User: The target is nucleoid-associated protein DK880_00554 from Cardinium, and the binder is a nanobody, numbered straight along its chain.
Target sequence: MDITKLFGQMDQFRKKMETLQQQMGQLVLTKEAGAGLVKVTVNGNKQLTAVTIDESLFQTKDKKIIEELIIGATNLALTEIEEKIQTAIQNSTMEA
Starting nanobody, the first parent sequence: QVQLVESGGGLVQPGGSLRLSCVDSRSIADVRLMNWYRQAPGKERELVAALFADGSTIYADSVKGRFTISRDNAKNTVYLQMRDLKPEDTAVYYCNLWRPSDLGSEPWGQGTQVTVSS

A model of the two together, with the target as the first chain:
């Protein structure tokens, strides 16, 4: 077995994975909690890119509800972006 | 399945009163945020009132002093008491209940029509 050829194949795989990761960064969705009082945006690399908090939420001194809404919107966004990633992968493997 | 049912709408003259109800099939004791929204034809849905678990409330400027949101945990019901109704209050009214444990879709009901007409 040619060890140099094996390392070359691993390097090509790494570069393809980096390209795929950049393309997944273009997948985007926004989810809400509290009927839109908090919105969270994630990309296909499961990175949060925006959190929007409605100013009306600052009328209460209990910051816990704001934290809970952020957690809820974030978890929903992460669940749904995973589904979007899987669909995008499945569609590109099923194209013929 | 989990469903919200809004009721209490109807036709009322300007200056009249209505009390809307929102009933949940599950206990509302763990709900952290209770909302009433309304949507008039051709307009976006707007927040009317919110009740937080700590008892604090917010109201849209257009309804302050006229509308009151409240809850009755024993009846699994959230209320919107509307007084001094005006034609611009005409809309379909929806409630929304938010729990930290609800991952996925937040439930919406069918809404209840309120029509204020002389």

Advisor: The structures here are modelled, and each effect on binding is a computed judgment drawn from how a structure prediction model rated the interface, not a measurement.

User: Take the first mutant: isoleucine in place of Phe52 and serine in place of Asp54, both in CDR2, plus phenylalanine in place of Trp98 in CDR3. What happens?

Advisor: Predicted affinity increases, so this triple mutant becomes the parent sequence. Asp54 sat close to the target's Asp62, two negative charges side by side; Ser54 hydrogen-bonds to Asp62 instead. Ile52 keeps contact with the target's Thr60 and Ile65 but gives up Leu57, and Phe98 still covers Ala33, Ile65, Glu68 and Leu69. Elsewhere, the binder's Arg45 gains a salt bridge with Glu32, while Arg32 loses one with Asp62. Removing the like-charge clash probably helps, but the three mutations can't be separated.

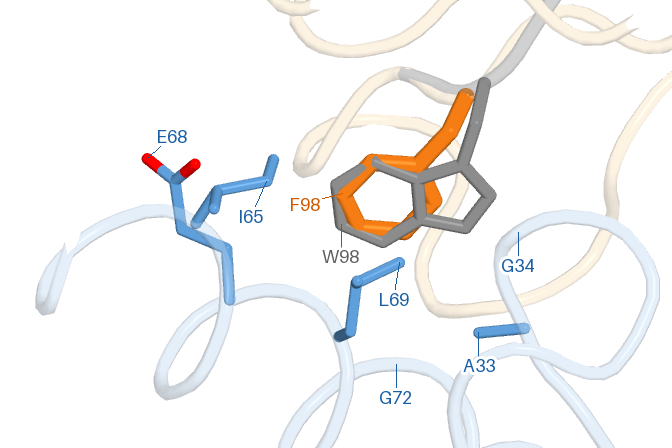
Phenylalanine (orange) in place of Trp98 (gray), with target residues Ala33, Gly34, Ile65, Glu68, Leu69 and Gly72 in blue. Throughout, dashed lines are the polar contacts of just the one model drawn; the text follows the consensus of the predictions, so the two can differ.

User: Next, from that new parent: glycine in place of Arg32 in CDR1, glycine in place of Ser54, and aspartate in place of Gly104 in CDR3?

Advisor: This mutant is expected to hurt binding, and the parent stays. Arg32 had a salt bridge with the target's Glu68; Gly32 only grazes Ile65. Ser54's hydrogen bond to Asp62 disappears, since glycine has no side chain to make it. Position 104 lies at the edge, touching Leu76 lightly before and after. The likely cost is the loss of two polar contacts, though the mutant doesn't say which matters more.

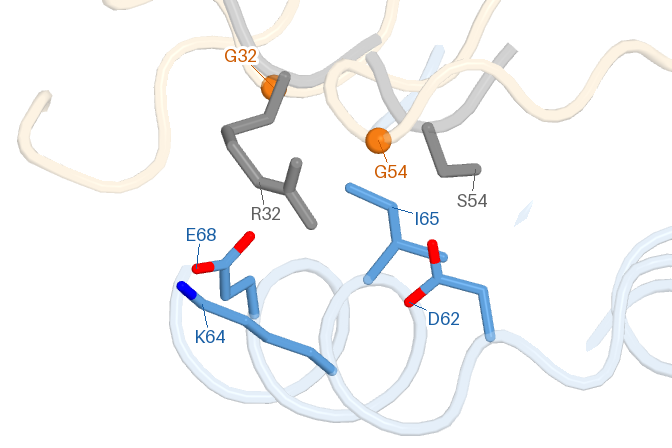
Glycine in place of Arg32 and of Ser54, near target residues Asp62, Lys64, Ile65 and Glu68.

User: And serine in place of Ala29 in CDR1, phenylalanine in place of Ile52, and tryptophan in place of Phe98?

Advisor: Predicted affinity is far lower, and the parent is kept. Two of these mutations restore starting residues, while Ser54 remains. Phe52 regains Leu57 alongside Thr60 and Ile65, so that contact looks no poorer. Trp98, however, keeps only Glu68 and Leu69, losing Ala33 and Ile65, and the Arg45 salt bridge with Glu32 goes too. Residue 29 has no steady contact either way. The larger ring at 98 may fit less well here, but the mutations came together.

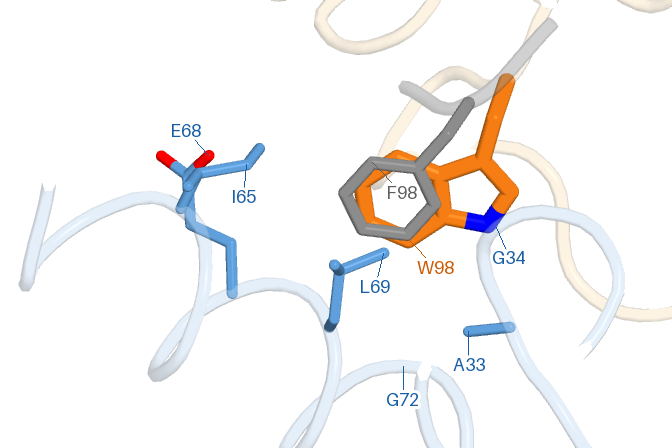
Tryptophan in place of Phe98, with target residues Ala33, Gly34, Ile65, Glu68, Leu69 and Gly72.

User: What about valine in place of Leu33 in CDR1, tryptophan in place of Ile58 in CDR2, and isoleucine in place of Pro100 in CDR3?

Advisor: The combination is computed to be strongly unfavorable, leaving the parent unchanged. In the parent, Leu33 lies against the target's Leu37, Ile65 and Leu69, Ile58 against Ser56 and Thr60, and Pro100 against Glu68. The model finds no dependable placement for the mutant, so its new contacts can't be read. Valine is smaller than leucine and tryptophan much larger than isoleucine, so a poorer fit is plausible, but no single mutation can be blamed.

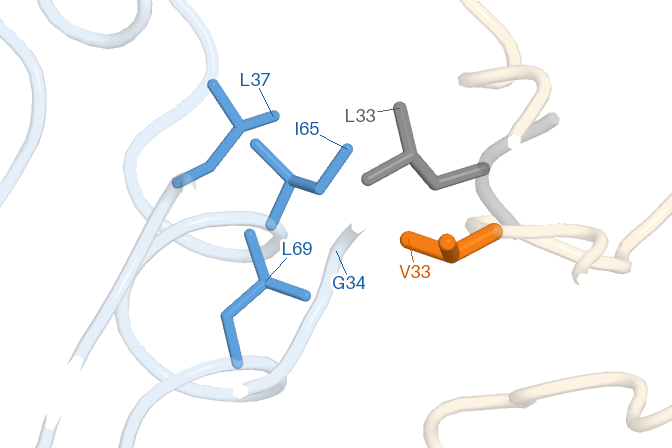
Valine in place of Leu33, near target residues Gly34, Leu37, Ile65 and Leu69.

User: Now a single mutation in CDR1: tryptophan in place of Asn35?

Advisor: Predicted affinity decreases sharply, and here the change at 35 stands alone. The side chain of Asn35 hydrogen-bonds to the backbone of the target's Gly34. Trp35 lies against Gly34 and Ala35 without that bond, and two neighbors lose ground: Asn96 leaves Ala35 and Phe98 leaves Ala33. A bulky ring probably crowds a spot suited to a small polar side chain. The parent still has Asn35.

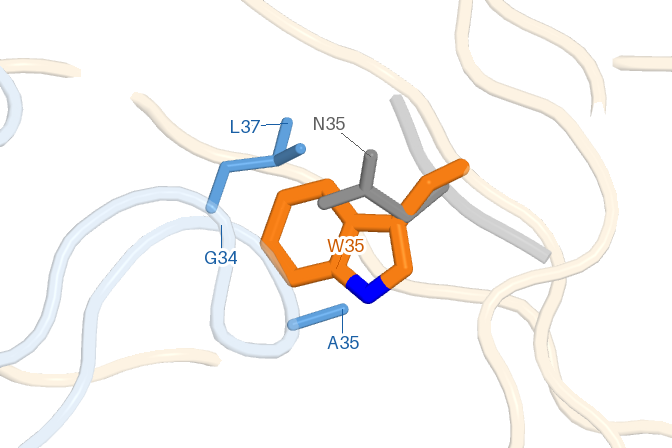
Tryptophan in place of Asn35, beside target residues Gly34, Ala35 and Leu37.

User: Consider lysine in place of Arg32, aspartate in place of Asn35, and serine in place of Phe98?

Advisor: The mutant is expected to hurt, so the parent holds. Lys32 keeps a positive charge but only brushes Ile65 and Glu68, without arginine's salt bridge. Asp35 loses the hydrogen bond to Gly34's backbone. Ser98 grazes Gly34, where Phe98 had covered Ala33, Ile65, Glu68 and Leu69. Ile52 and Ile58 each pick up a contact, with Asp62 and Leu57, which evidently doesn't compensate. Losing the large nonpolar surface at 98 is a likely contributor, though not an isolated one.

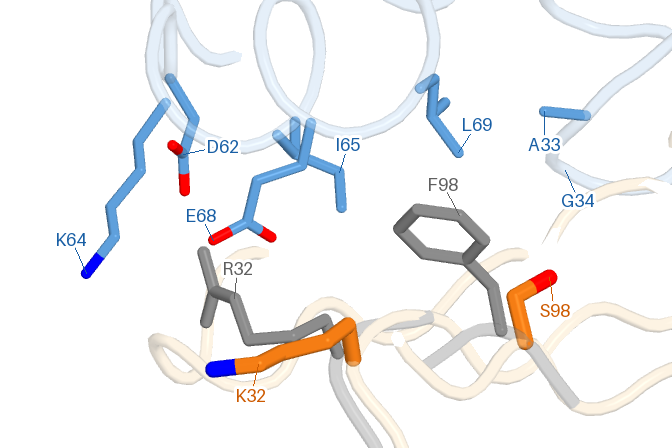
Serine in place of Phe98 and lysine in place of Arg32, with target residues Ala33, Gly34, Asp62, Lys64, Ile65, Glu68 and Leu69.

User: On its own, isoleucine in place of Ser54?

Advisor: Predicted affinity is lower, and the parent remains as it was. Ile54 still lies against the target's Asp62, but it can't form the hydrogen bond that Ser54 makes there. A nonpolar side chain is probably a poor partner for a charged aspartate. Because nothing else changed, the loss belongs to this mutation.

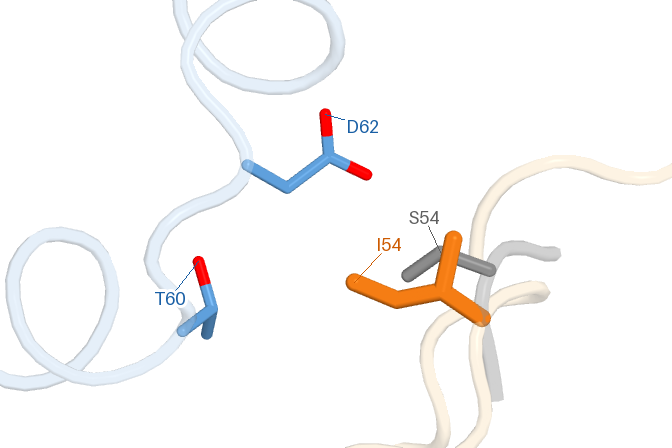
Isoleucine in place of Ser54, near target residues Thr60 and Asp62.

User: Tyrosine in place of Ile52, lysine in place of Ser54, and isoleucine in place of Asn96 in CDR3?

Advisor: This one is computed to be highly unfavorable, and it isn't carried forward. The parent's Ile52 covers Thr60 and Ile65, Ser54 bonds to Asp62, and Asn96 rests on Ala35. No trustworthy pose emerges for the mutant, so the contacts can't explain the drop. Lysine's positive charge might have been expected to suit Asp62, but its own effect is hidden behind the other two mutations.

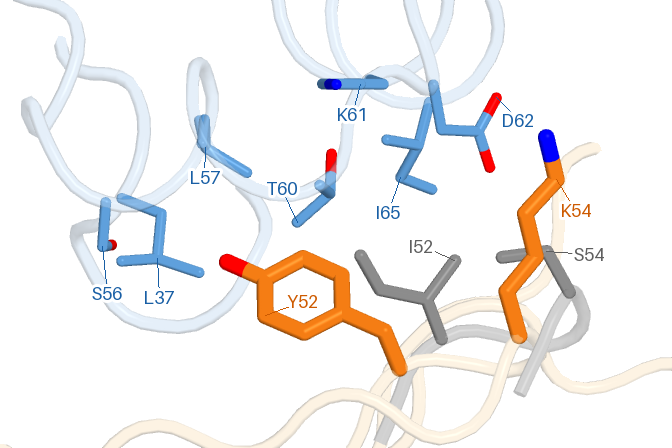
Tyrosine in place of Ile52 and lysine in place of Ser54, with target residues Leu37, Ser56, Leu57, Thr60, Lys61, Asp62 and Ile65.

User: How does lysine in place of Asn35 fare, together with leucine in place of Gly104 and phenylalanine in place of Ser105, the last two in CDR3?

Advisor: Predicted affinity drops by a large margin, so the parent stays. Asn35's hydrogen bond to the backbone of Gly34 is the main parent contact at stake; Gly104 merely skims Gly72 and Leu76, and Ser105 has no steady contact. The mutant's placement is too uncertain to interpret. Lysine is longer than asparagine and charged, which may not suit position 35, but the CDR3 changes could also be responsible.

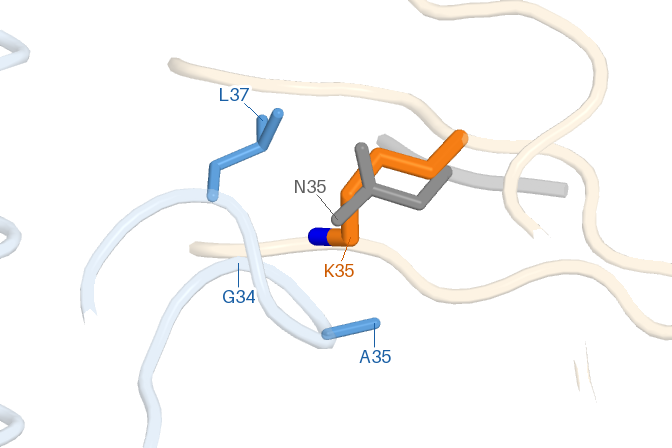
Lysine in place of Asn35, near target residues Gly34, Ala35 and Leu37.

User: Arginine in place of Leu33, proline in place of Ile58, and arginine in place of Gly104?

Advisor: Binding is expected to suffer badly, and the parent is retained. Leu33 sits among the target's nonpolar Leu37, Ile65 and Leu69, and Ile58 contacts Ser56 and Thr60. The model can't settle on a position for this mutant. Putting a charge at 33, amid nonpolar neighbors, is a plausible source of trouble, but the proline and the second arginine keep that from being certain.

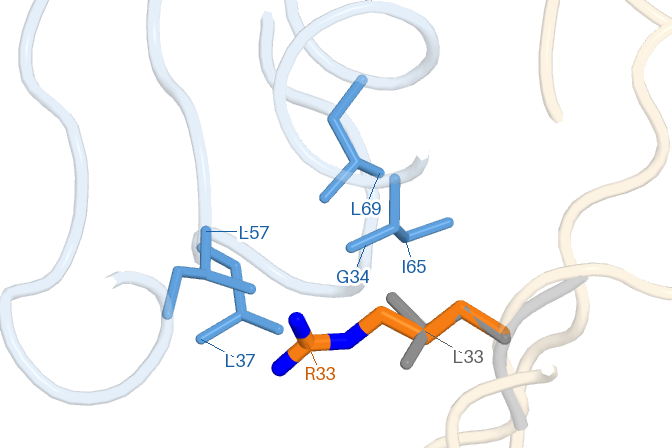
Arginine in place of Leu33, laid onto the earlier design's pose, with target residues Gly34, Leu37, Leu57, Ile65 and Leu69.

User: Then glutamine in place of Ser54, aspartate in place of Asn96, and glutamate in place of Gly104?

Advisor: Predicted affinity is essentially unchanged, so the parent sequence is kept. Gln54 only skims Asp62, losing serine's hydrogen bond. Asp96 still rests on Ala35, as Asn96 did, and Glu104 lightly touches Leu76. The preserved contact at 96 fits a neutral result, but the contacts don't show why losing the bond at 54 costs nothing here; effects may offset one another.

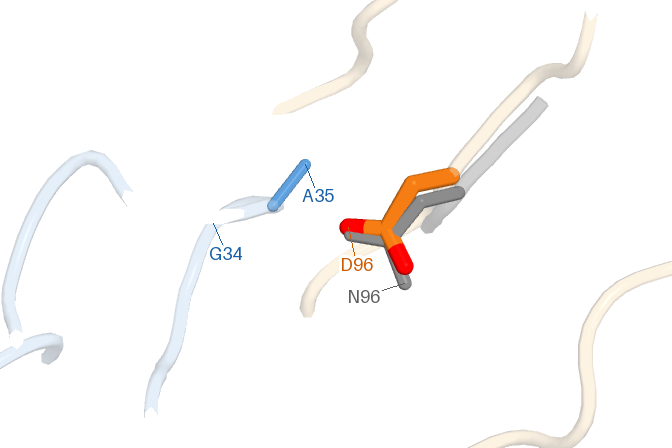
Aspartate in place of Asn96, beside target residues Gly34 and Ala35.

User: Lysine in place of Arg32 again, now with asparagine in place of Ile52 and asparagine in place of Phe98?

Advisor: The predicted loss is large, and the parent stands. Arg32 had its salt bridge with Glu68, Ile52 its contacts with Thr60 and Ile65, and Phe98 its broad patch from Ala33 to Leu69. The mutant has no reliable modelled pose. Two nonpolar side chains have become polar where the target offers Ile65 and Leu69, a likely weakness, though the three effects remain tangled.

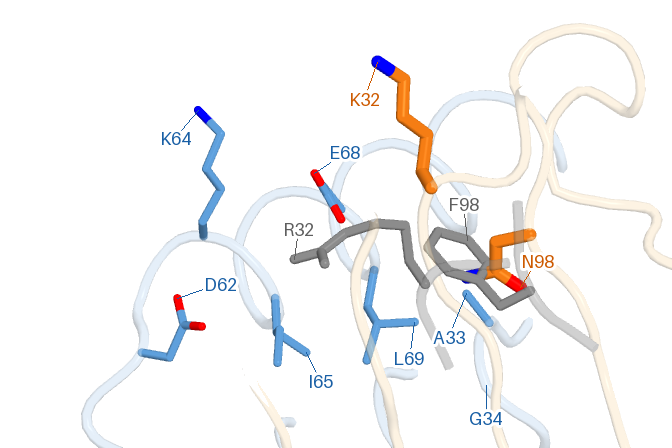
Asparagine in place of Phe98 and lysine in place of Arg32, with target residues Ala33, Gly34, Asp62, Lys64, Ile65, Glu68 and Leu69.

User: Valine in place of Ile58, serine in place of Asn96, and isoleucine in place of Ser105?

Advisor: No real change in affinity is predicted, and the parent isn't replaced. Val58 keeps Ser56 but gives up Thr60, Ser96 touches Ala35 more lightly, and Ile105 newly grazes Leu76. These are small shifts, and valine, like isoleucine, is nonpolar and branched, so a modest effect seems reasonable.

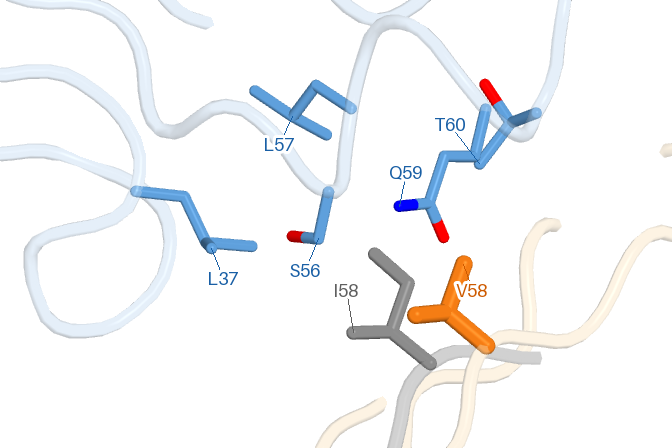
Valine in place of Ile58, near target residues Leu37, Ser56, Leu57, Gln59 and Thr60.

User: Glycine in place of Ser56 and tyrosine in place of Ile58, both in CDR2, with phenylalanine in place of Leu103 in CDR3?

Advisor: Predicted affinity is much lower, and the parent carries on. Ser56 contacts the target's Thr60, Ile58 contacts Ser56 and Thr60 of the target, and Leu103 only skims Gly72, Asn75 and Leu76. With no convincing pose for the mutant, the cause can't be assigned. Glycine does remove the side chain that reached Thr60.

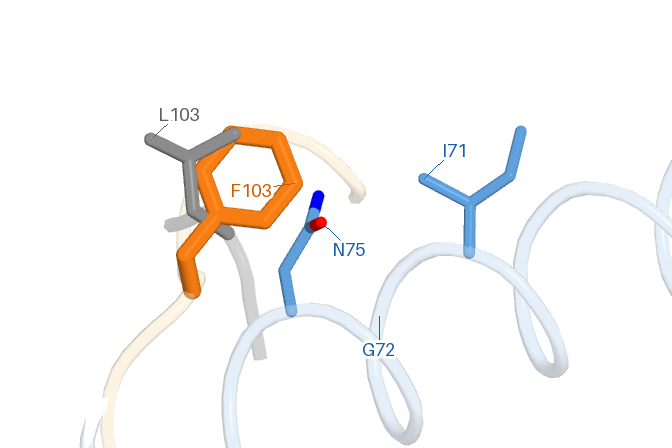
Phenylalanine in place of Leu103, with target residues Ile71, Gly72 and Asn75.

User: At the same three positions, lysine in place of Ser56, valine in place of Ile58, and isoleucine in place of Leu103?

Advisor: This mutant too is computed to be far less favorable than the parent, which stays. The contacts don't readily explain it: Lys56 gains a hydrogen bond to the backbone of Thr60, and Ile103 settles against Asn75. Val58, though, now only grazes Thr60. Valine at 58 also appeared in a mutant with no net change, so it is unlikely to account for the whole loss by itself.

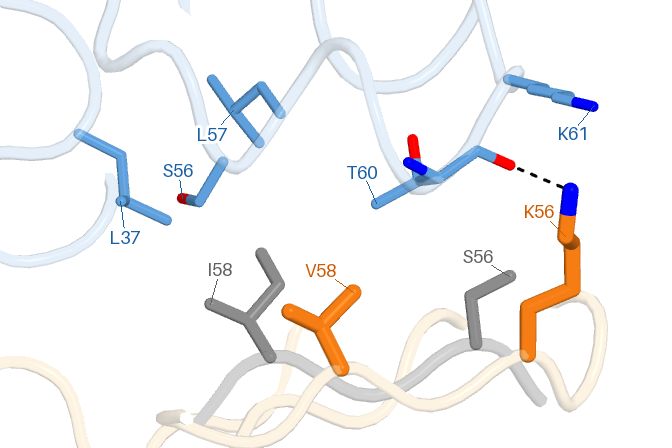
Valine in place of Ile58 and lysine in place of Ser56, with target residues Leu37, Ser56, Leu57, Thr60 and Lys61.

User: A single mutation in CDR3: leucine in place of Pro100?

Advisor: Predicted affinity is higher, and Leu100 joins the parent sequence. Pro100 touched only Glu68; Leu100 keeps that contact and adds the target's Ile71. Around it, Asn96 gains Gly34 and Phe98 gains Gly72, while Leu33 loses Leu69, Leu47 loses Leu37 and Phe98 loses Ile65. The added nonpolar contact with Ile71 probably contributes, and the gain comes from this mutation alone.

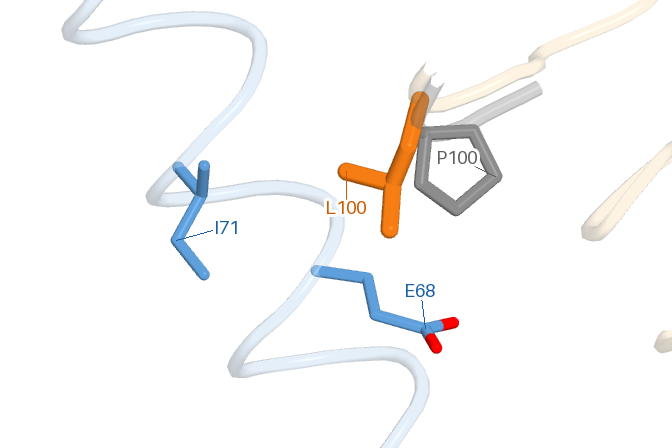
Leucine in place of Pro100, beside target residues Glu68 and Ile71.

User: From the parent with Leu100: glutamate in place of Ala29, aspartate in place of Leu103, and proline in place of Ser105?

Advisor: The mutant is predicted to bind better, so all three mutations are carried forward. Yet the contacts explain little. Residues 29 and 103 have no steady contact before or after, and Pro105 just grazes Leu76 and Glu80. Elsewhere, Ile52 gains Asp62 and Glu106 gains a hydrogen bond to the backbone of Ala35. Which mutation is responsible remains open.

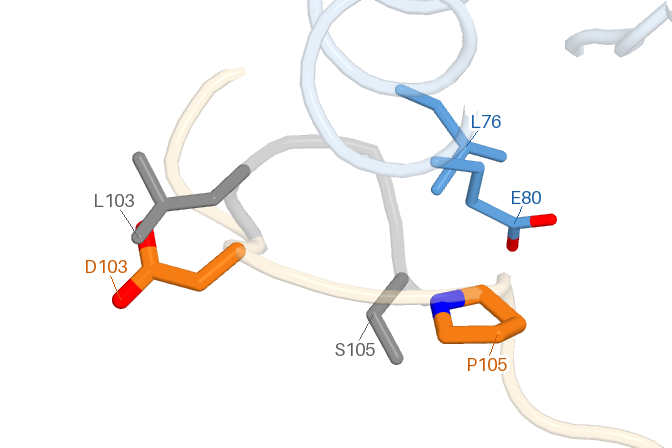
Aspartate in place of Leu103 and proline in place of Ser105, near target residues Leu76 and Glu80.

User: So which design ends up best?

Advisor: That last mutant does, with a predicted affinity far higher than the starting nanobody's and a confidently modelled interface. It carries Glu29, Ile52, Ser54, Phe98, Leu100, Asp103 and Pro105.
Best design: QVQLVESGGGLVQPGGSLRLSCVDSRSIEDVRLMNWYRQAPGKERELVAALIASGSTIYADSVKGRFTISRDNAKNTVYLQMRDLKPEDTAVYYCNLFRLSDDGPEPWGQGTQVTVSS

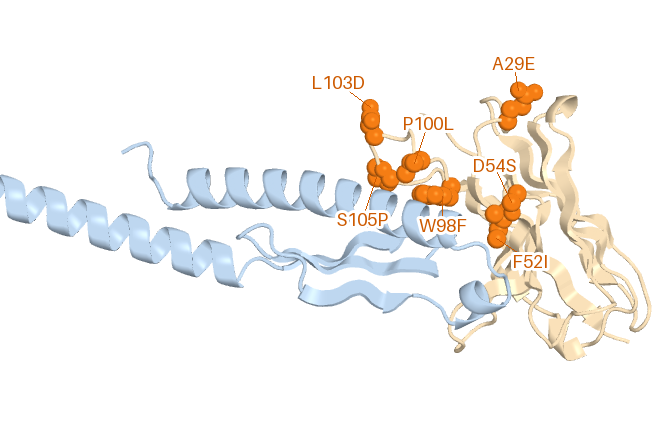
The whole final complex, with the target in pale blue, the binder in pale orange, and the side chains that differ from the start as orange spheres.

User: What does this target want from a binder?

Advisor: The predictions favor a nonpolar core ringed by selective polar contacts. Leu33, Ile52, Phe98 and Leu100 supply the core, meeting target residues such as Leu37, Ile65, Leu69 and Ile71. Leucine at 100 has the clearest support, having been changed alone. At 98, phenylalanine is favored; tryptophan, serine and asparagine all appeared in losing mutants, but always with other mutations. Position 58 seems to want a medium-sized nonpolar side chain: isoleucine is kept, valine gave mixed results, and tryptophan, tyrosine and proline appeared only in heavy losses.

Among polar positions, Asn35 is best left alone, since tryptophan there is costly by itself. A small hydrogen-bonding side chain suits 54, facing Asp62: isoleucine alone hurts, and the starting aspartate brings like charges together. Arg32 pairs with Glu68, and neither glycine nor lysine matched it, though never tested singly. Arg45 pairs with Glu32, and Glu106 bonds to the backbone of Gly34 and Ala35; neither was mutated. Position 96 looks more tolerant, as aspartate and serine each appeared in neutral mutants.

What to avoid, then, is bulk at 35, a nonpolar side chain at 54 and, more tentatively, polar replacements in the nonpolar core. The edge of CDR3, at 103 to 105, is harder to read: its changes range from expected gain to severe predicted loss, always in combination, so they are best judged one at a time.